Mutating an antibody Fv against a universal stress protein

The target, a universal stress protein from Actinomycetes: MTVVVSHLSNPEGQHALATAIAEARSRGTRLVVVAPAPKAGAGRDAALDELDARLEQVGVEHEITEVAGDLAEGLVLTAARTDAELIVIGLRRRSPVGKLILGAGAQRILLEAPCPVLAVKS

The starting Fv: VH: EVQLVQSGAEVKKPGESLKISCKGSGYDITLKLLGWVRQMPGKGLEWMGDIYPKASLAYYSEKFKVQVTISADKSISTAYLQWSSLKASDTAMYYCARLPVWGKPDENYWGQGTLVTVSS VL: DIVMTQTPLSLSVTPGQPASISCRSSQSRLLRNENRSLHWYLQKPGQSPQLLIYEISNRFEGVPDRFSGSGSGTDFTLKISRVEAEDVGVYYCMQQLALTYTFGQGTKVEIK

The predicted pose of the binder on its target:
Amino acid sequence: MTVVVSHLSNPEGQHALATAIAEARSRGTRLVVVAPAPKAGAGRDAALDELDARLEQVGVEHEITEVAGDLAEGLVLTAARTDAELIVIGLRRRSPVGKLILGAGAQRILLEAPCPVLAVKS
Amino acid sequence: EVQLVQSGAEVKKPGESLKISCKGSGYDITLKLLGWVRQMPGKGLEWMGDIYPKASLAYYSEKFKVQVTISADKSISTAYLQWSSLKASDTAMYYCARLPVWGKPDENYWGQGTLVTVSS
Amino acid sequence: DIVMTQTPLSLSVTPGQPASISCRSSQSRLLRNENRSLHWYLQKPGQSPQLLIYEISNRFEGVPDRFSGSGSGTDFTLKISRVEAEDVGVYYCMQQLALTYTFGQGTKVEIK
Repeated sequence: MTVVVSHLSNPEGQHALATAIAEARSRGTRLVVVAPAPKAGAGRDAALDELDARLEQVGVEHEITEVAGDLAEGLVLTAARTDAELIVIGLRRRSPVGKLILGAGAQRILLEAPCPVLAVKS
Repeated sequence: EVQLVQSGAEVKKPGESLKISCKGSGYDITLKLLGWVRQMPGKGLEWMGDIYPKASLAYYSEKFKVQVTISADKSISTAYLQWSSLKASDTAMYYCARLPVWGKPDENYWGQGTLVTVSS
Repeated sequence: DIVMTQTPLSLSVTPGQPASISCRSSQSRLLRNENRSLHWYLQKPGQSPQLLIYEISNRFEGVPDRFSGSGSGTDFTLKISRVEAEDVGVYYCMQQLALTYTFGQGTKVEIK
């Protein structure tokens, strides 16, 4: 079983990553981090190497997988192939009227995921 | 019991369209990946791609991603492999299959195959 | 993208003798699960492929113990300790990646 999260540099993405690490540890599962594939010939992103080292230091069994194309679609497909038990996503702060603000990618993940989705407010 | 039953053999001419099917039973097709594997005459197995039917998400090997379309009709538990314009080089046996996933590494269900012959 | 290379591509074996098939992955970015997600299939004449060995070394239900798998990293081996007539067919390794599957070219095993 696995916990799956995307690699995003924005604040909600970083909160989702921190939560996914905590969930993987609590559940005793692997963590799968889904990142955009590098362009041809570019080599591996140094930020992914740093993340890999950080996750090793924390002691979380993990994989970093790279996907081409739409990240939300790649996340859903990765969850299906890894038999994921959880996808973790980050959400922006609620609007002044209390409504949840969802981007198109988050909406797709919530509707189409093969497993429960944990949404984290930033 | 899980079963995958494919449509019958096809004899076609170059330029014609074709849609072959794979009907799943004994499980909820919407929740499982269903793949397509090509075997050209006398050649080996080639994974073409698969579909996650709940999301209508197909993923293709690079070799096949502009050559075929993979789709599903959830209401009749059926996946499809489709060509808009067949070539003689499309002559092959085509299998649908449920292949290993990390949580189910012994996943092993195959259709009986659909022979497609494309000749002038 | 990745290539799975099998050697040999063909074997002709006297009944009762051993056989060994090698499989090598060209994958330069293997995830830990991908290192374990190497499977072997047998396609007997006129049949659909069937799973023999999953995750390097586990025999599928009903597979005789004369079949064994081993390996690590990018190099894997299937061994048949004593080839029998029913073992005739084409053997494929298959590596599962997070988003894709790749078969080797196949190794045809025949009885001499």

Binder residues are marked HC (heavy chain) or LC (light chain) and numbered sequentially along each chain, not by an antibody scheme. Unmarked residues belong to the target. All structures and binding effects described here are computed predictions, not measurements.

The site spans helices and neighbouring strands. On the helical side, HC Tyr52, HC Leu57 and HC Tyr59 of CDR-H2 cover a nonpolar patch formed by Val76, Leu77 and the loop residue Pro114, flanked by acidic Glu73 and Glu112. Nearby, Arg81 forms a salt bridge with HC Asp50 and touches CDR-H1, CDR-H3 and CDR-L3. On the strand side, HC Trp102 lies against Val32 and Glu63, while CDR-L1 runs along His62 to Ile64. Each variant is made from the best design so far, the incumbent, and compared with it.

If HC Y52N/LC R29I is applied to the starting design, predicted binding falls sharply. HC Tyr52 rests on Val76 and Pro114 and hydrogen-bonds to the Glu112 backbone, whereas LC Arg29 has no stable contact. Asparagine is probably too short and polar to replace the ring, but the variant cannot be placed reliably, and neither mutation is tested alone.

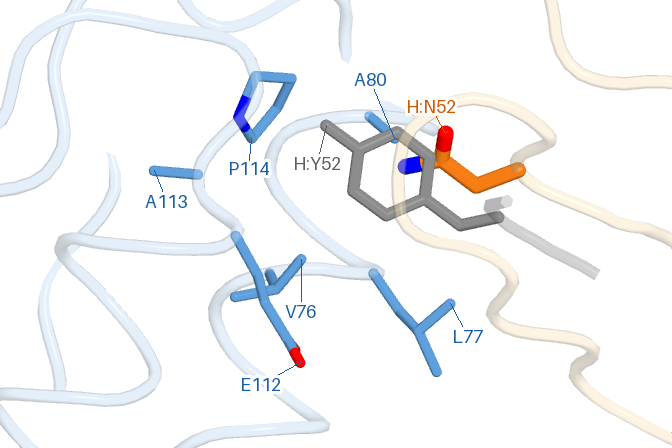
HC Y52N beside Val76, Glu112 and Pro114, with the old side chain gray, the new one orange and target residues blue. Each close-up shows one of several predicted models, with close polar atoms joined by dashes; only those that persist from model to model count as bonds in the text.

The binder bearing LC R32Q is predicted to perform like the incumbent, which stays. The arginine forms a salt bridge with Glu56 and hydrogen bonds with His62 and Glu63. Glutamine keeps no lasting contact, and LC Leu99 also leaves Leu77. These polar bonds seem to add little, perhaps because water satisfies the same groups nearly as well.

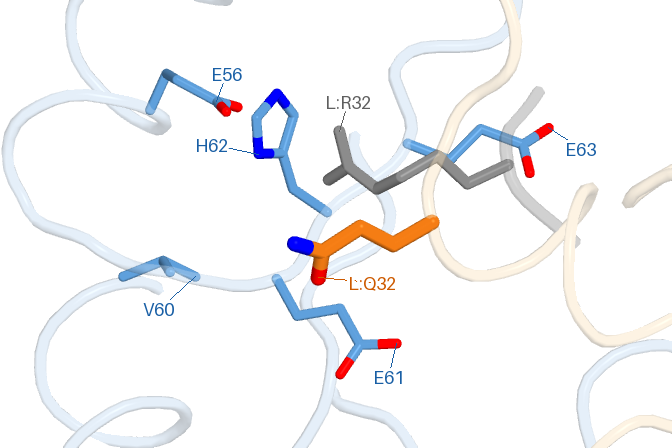
LC R32Q with target Glu56, His62 and Glu63.

Binding after HC L33F/D50S is computed to be greatly reduced. HC Leu33 sits against Ala80 and Arg81, and HC Asp50 pairs with that arginine. Phenylalanine may crowd the helix, and serine cannot supply the charge, but with no trustworthy model of the complex, the cause remains open.

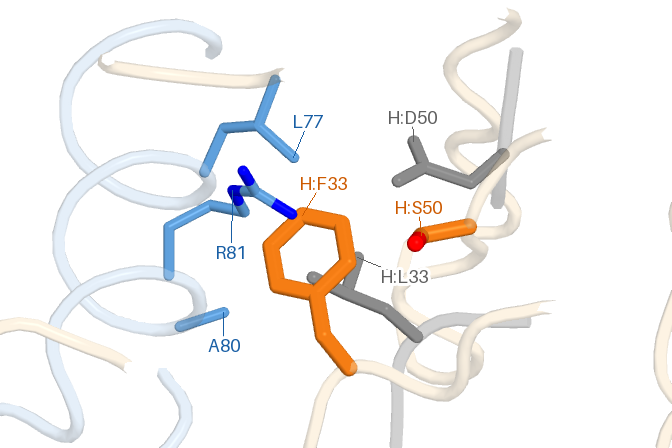
HC L33F/D50S with target Leu77, Ala80 and Arg81.

Carrying LC L31Y, the binder is expected to bind about as well as the incumbent, and the mutation is not kept. Leucine touches Glu63 and Ile64, while tyrosine touches only Ile64. This part of CDR-L1 appears to have room for a ring without profiting from one.

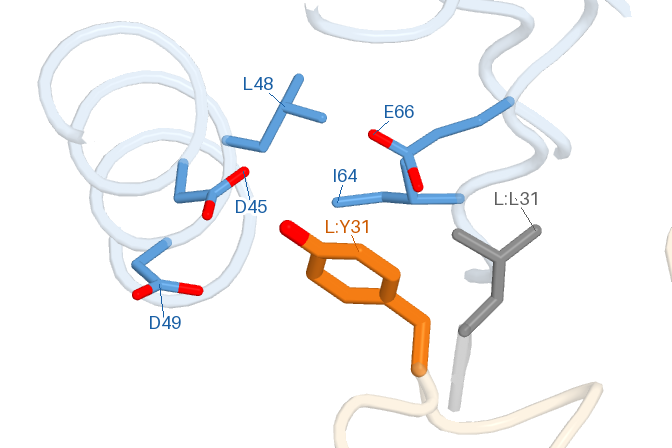
LC L31Y near target Asp49, Ile64 and Glu66, with the old binder laid onto the new pose.

If HC Y52K/L57E is introduced, modelled binding goes down. Both original side chains cover Val76, and HC Leu57 also meets Glu73 and Leu77. The variant's position is uncertain. Plausibly, charges are costly to bury on this patch, and the new glutamate may also repel Glu73.

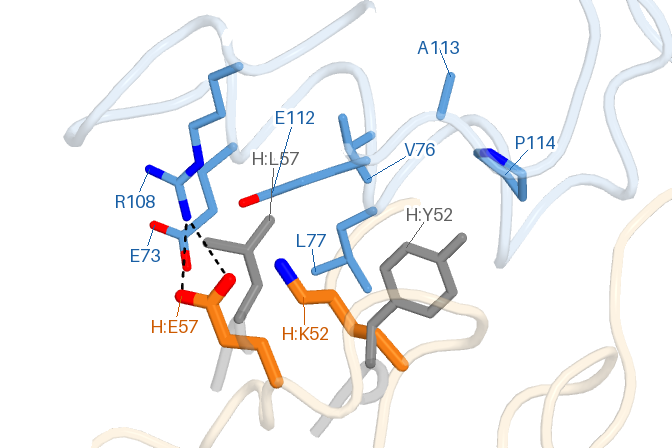
HC Y52K/L57E with target Glu73, Val76, Leu77 and Pro114.

The binder bearing HC A55L falls far short of the incumbent in predicted binding. The alanine methyl group lies against Glu112, and with leucine no dependable binding arrangement emerges. Because the mutation stands alone, the loss belongs to this position, which probably lacks space for a branched side chain.

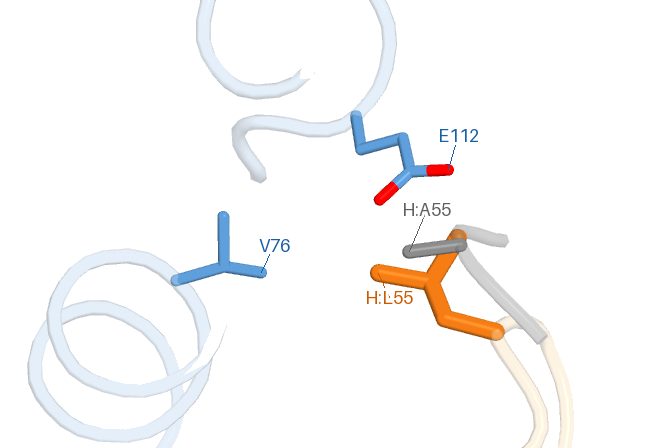
HC A55L with target Val76 and Glu112.

Predicted binding after HC L57R/LC N33R is much weaker. HC Leu57 covers Val76 and Leu77, while LC Asn33 hydrogen-bonds to Arg30. One new arginine would bring charge onto a nonpolar surface, and the other would face a like charge. Either could be harmful, but the modelled complex is too uncertain to say.

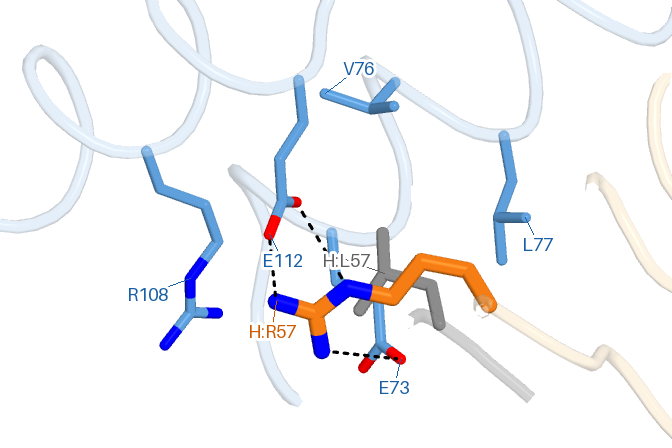
HC L57R with target Glu73, Val76 and Leu77.

Carrying HC W102H, the binder is predicted to match the incumbent, and does not replace it. Tryptophan contacts Val32, Glu63 and Thr82, and its backbone hydrogen-bonds to that of Arg81. Histidine lies against Arg30 and Thr82 and lacks this bond. Meanwhile, Glu63 trades the backbone of LC Asn33 for that of LC Ala98, LC Leu99 gains Thr78, and LC Glu34 nears the like-charged Glu61. Gains and losses may cancel.

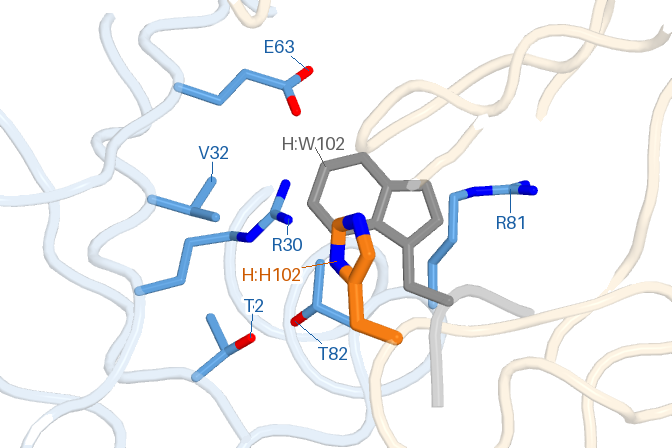
HC W102H with target Arg30, Val32, Glu63 and Thr82.

If HC K54R is applied, computed binding stays about level, so the lysine remains. It rests on Glu112 and hydrogen-bonds to the Ala113 backbone, whereas arginine only grazes Leu111, Glu112 and Ala113. The exact contacts seem dispensable, at least while a positive charge stays near Glu112.

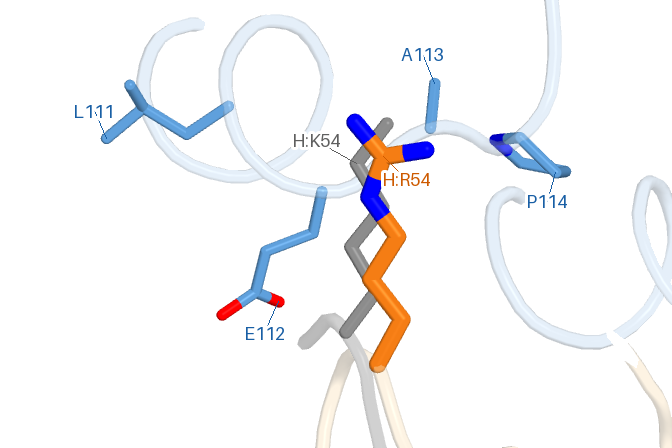
HC K54R with target Leu111, Glu112 and Ala113.

The binder bearing HC A55K/G103K is predicted to underperform the incumbent by a wide margin. HC Ala55 abuts Glu112, and HC Gly103 lightly brushes Thr82 and Asp83. Lysines might seem suited to these acidic neighbours, yet no convincing complex results. Crowding would fit both this result and HC A55L, although losing the flexible glycine could also contribute.

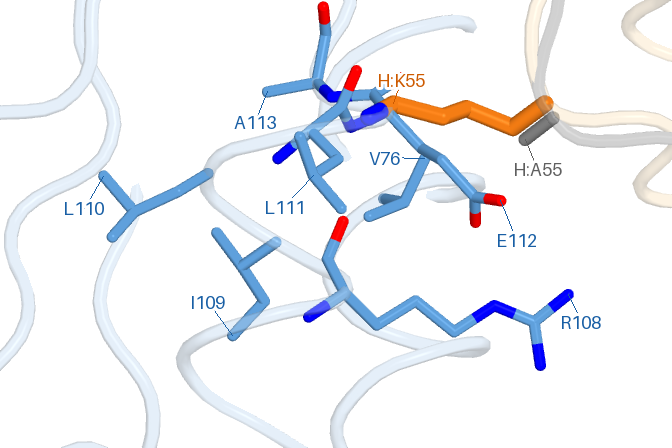
HC A55K near target Val76, Arg108 and Glu112, with the variant laid onto the earlier design's pose.

Binding after HC L57S/W102K is expected to drop steeply. Serine is too small to cover Val76 and Leu77 as leucine does, and lysine lacks the flat face that tryptophan offers Val32 and Thr82. The new contacts cannot be assigned with confidence, but packing probably suffers on both sides of the site.

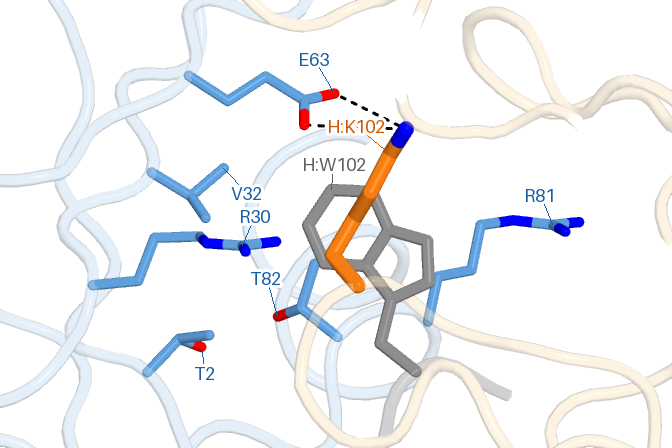
HC W102K with target Arg30, Val32, Glu63 and Thr82.

Carrying HC W102Y, the binder is predicted to bind better, and it becomes the incumbent. Tyrosine keeps the Thr82 contact and the backbone bond with Arg81, leans on Arg30 in place of Val32, and hydrogen-bonds to Glu63. Elsewhere, LC Arg29 gains a salt bridge with Asp49 as LC Arg32 loses its bridge with Glu56. Glu63 again switches from LC Asn33 to LC Ala98, and LC Leu99 reaches Thr78, but histidine brings those shifts without benefit. Tyrosine's advantage may lie in combining a ring with a polar tip that reaches farther than histidine can.

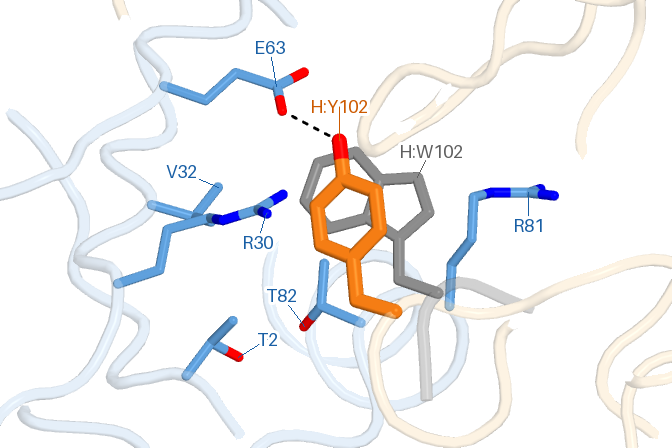
HC W102Y with target Arg30, Glu63, Arg81 and Thr82.

If HC Y102F/LC L99A is applied to this new incumbent, predicted binding declines severely. Phenylalanine still meets Arg30 and Thr82 but loses the hydrogen bonds with Glu63 and Arg81. In CDR-L3, LC Leu99 lies among Thr65, Leu77 and Thr78, with its backbone bonded to Arg81, while alanine hardly reaches the target. A new hydrogen bond from the HC Ala55 backbone to Arg108 does not compensate. The missing hydroxyl and the lost leucine packing could both matter.

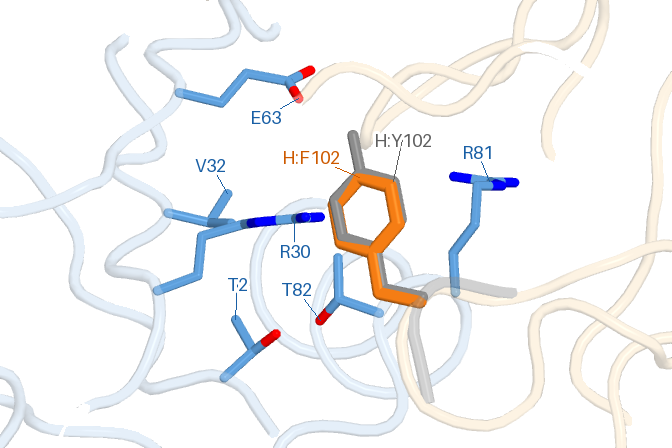
HC Y102F with target Arg30, Glu63, Arg81 and Thr82.

The binder bearing LC L99G/Y101G is computed to perform far below the incumbent. LC Gly99 preserves the backbone bond to Arg81 but none of the leucine's packing, and LC Gly101 gives up the tyrosine's contact with Arg81. Contacts also change in other loops, with HC Lys32 gaining Asp83 and LC Arg29 losing Asp49. Glycines probably leave a gap and loosen CDR-L3. Both variants that shorten LC Leu99 fare poorly, though neither isolates it.

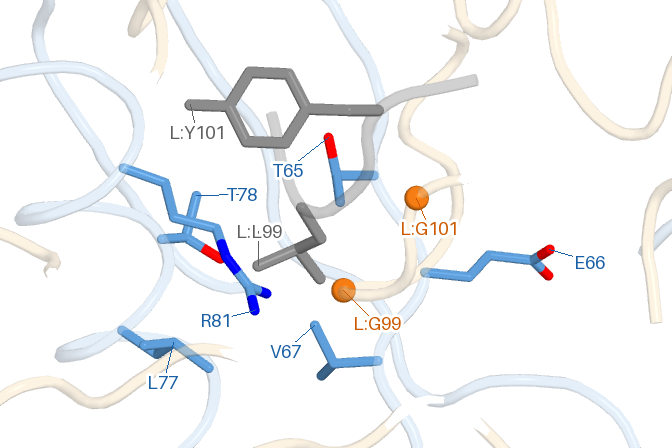
LC L99G/Y101G with target Thr65, Leu77, Thr78 and Arg81.

Predicted binding after HC D50Y/Y59V is improved, and this variant becomes the incumbent. The mutated residues' own contacts do not explain why: the salt bridge from HC Asp50 to Arg81 and the packing of HC Tyr59 on Leu77 disappear, and both replacements merely skim Leu77. However, the Fv shifts on the target. HC Leu31 now meets Pro114, HC Lys32 pairs with Asp83, and HC Tyr52 extends onto Leu77, while HC Leu57 leaves Val76. HC Tyr102 loses its hydrogen bonds with Glu63 and Arg81, so these appear unnecessary in the new arrangement. The gain probably comes from this repositioning and can be credited only to the pair.

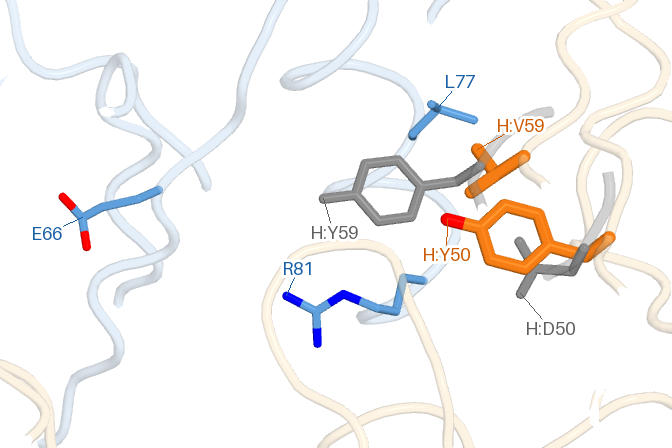
HC D50Y/Y59V with target Glu66, Leu77 and Arg81.

Carrying HC Y52S/LC R36L, the binder is expected to bind far worse than the incumbent. HC Tyr52 now spans Val76, Leu77, Ala80 and Pro114 and bonds to the Glu112 backbone, whereas serine makes only glancing contact with Leu77. Replacing LC Arg36 removes a like charge near Arg30, but also a salt bridge with Glu61. Added packing of HC Lys54 on Ala113 is not enough to offset these changes. Loss of the ring would fit all the replacements of HC Tyr52, although each comes with another mutation.

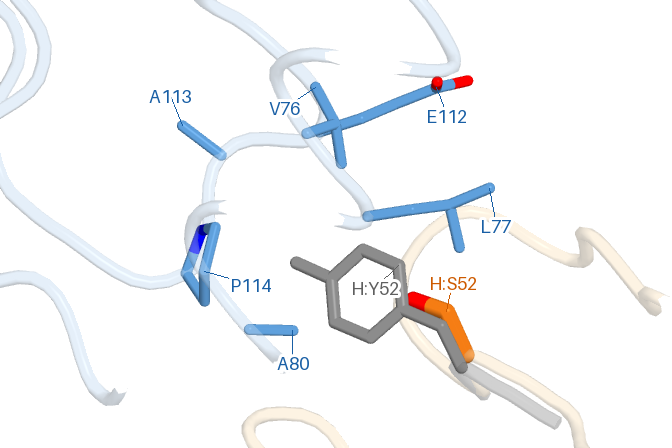
HC Y52S with target Val76, Leu77, Ala80 and Pro114.

The best design overall carries HC D50Y/Y59V/W102Y and an unchanged light chain. It is predicted to bind far better than the start, and its interface is modelled with confidence.

Its sequence: VH: EVQLVQSGAEVKKPGESLKISCKGSGYDITLKLLGWVRQMPGKGLEWMGYIYPKASLAVYSEKFKVQVTISADKSISTAYLQWSSLKASDTAMYYCARLPVYGKPDENYWGQGTLVTVSS VL: DIVMTQTPLSLSVTPGQPASISCRSSQSRLLRNENRSLHWYLQKPGQSPQLLIYEISNRFEGVPDRFSGSGSGTDFTLKISRVEAEDVGVYYCMQQLALTYTFGQGTKVEIK

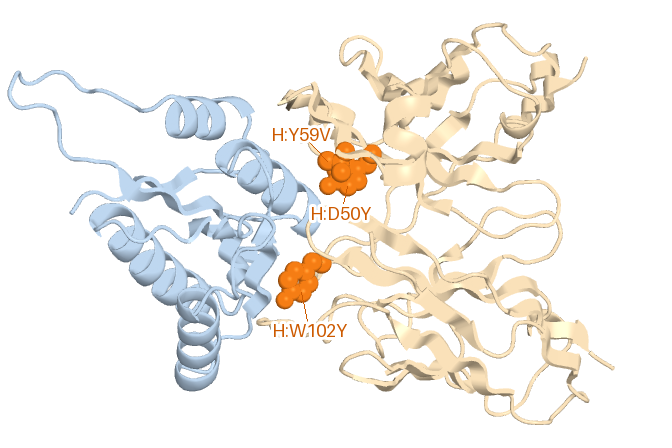
The whole final complex, with the target pale blue, the binder pale orange and the side chains changed by HC D50Y/Y59V/W102Y as orange spheres.

The predictions favor a binder that covers Val76, Leu77, Ala80 and Pro114 with aromatic and aliphatic side chains: tyrosine at HC 52 and leucines at HC 33, HC 57 and LC 99. Support for these comes from contacts and paired mutations. Single mutations give firmer evidence for a small residue at HC 55, against Glu112, and for tyrosine over tryptophan or histidine at HC 102, against Arg30 and Thr82. Tyrosine at HC 50 and valine at HC 59 are favored together. With that pair, Arg81 needs no salt bridge and is held by HC Leu33, HC Val101 and a hydrogen bond from LC Gln96.

Around this core, the favored design pairs HC Lys32 with Asp83, LC Arg36 with Glu61, and LC Glu55 with Arg30, while LC 31, LC 32 and HC 54 tolerate the substitutions tried. The predictions argue against bulk at HC 55, charged or small polar residues at HC 52 and HC 57, and trimming the CDR-L3 side chains that cover Leu77 and Arg81.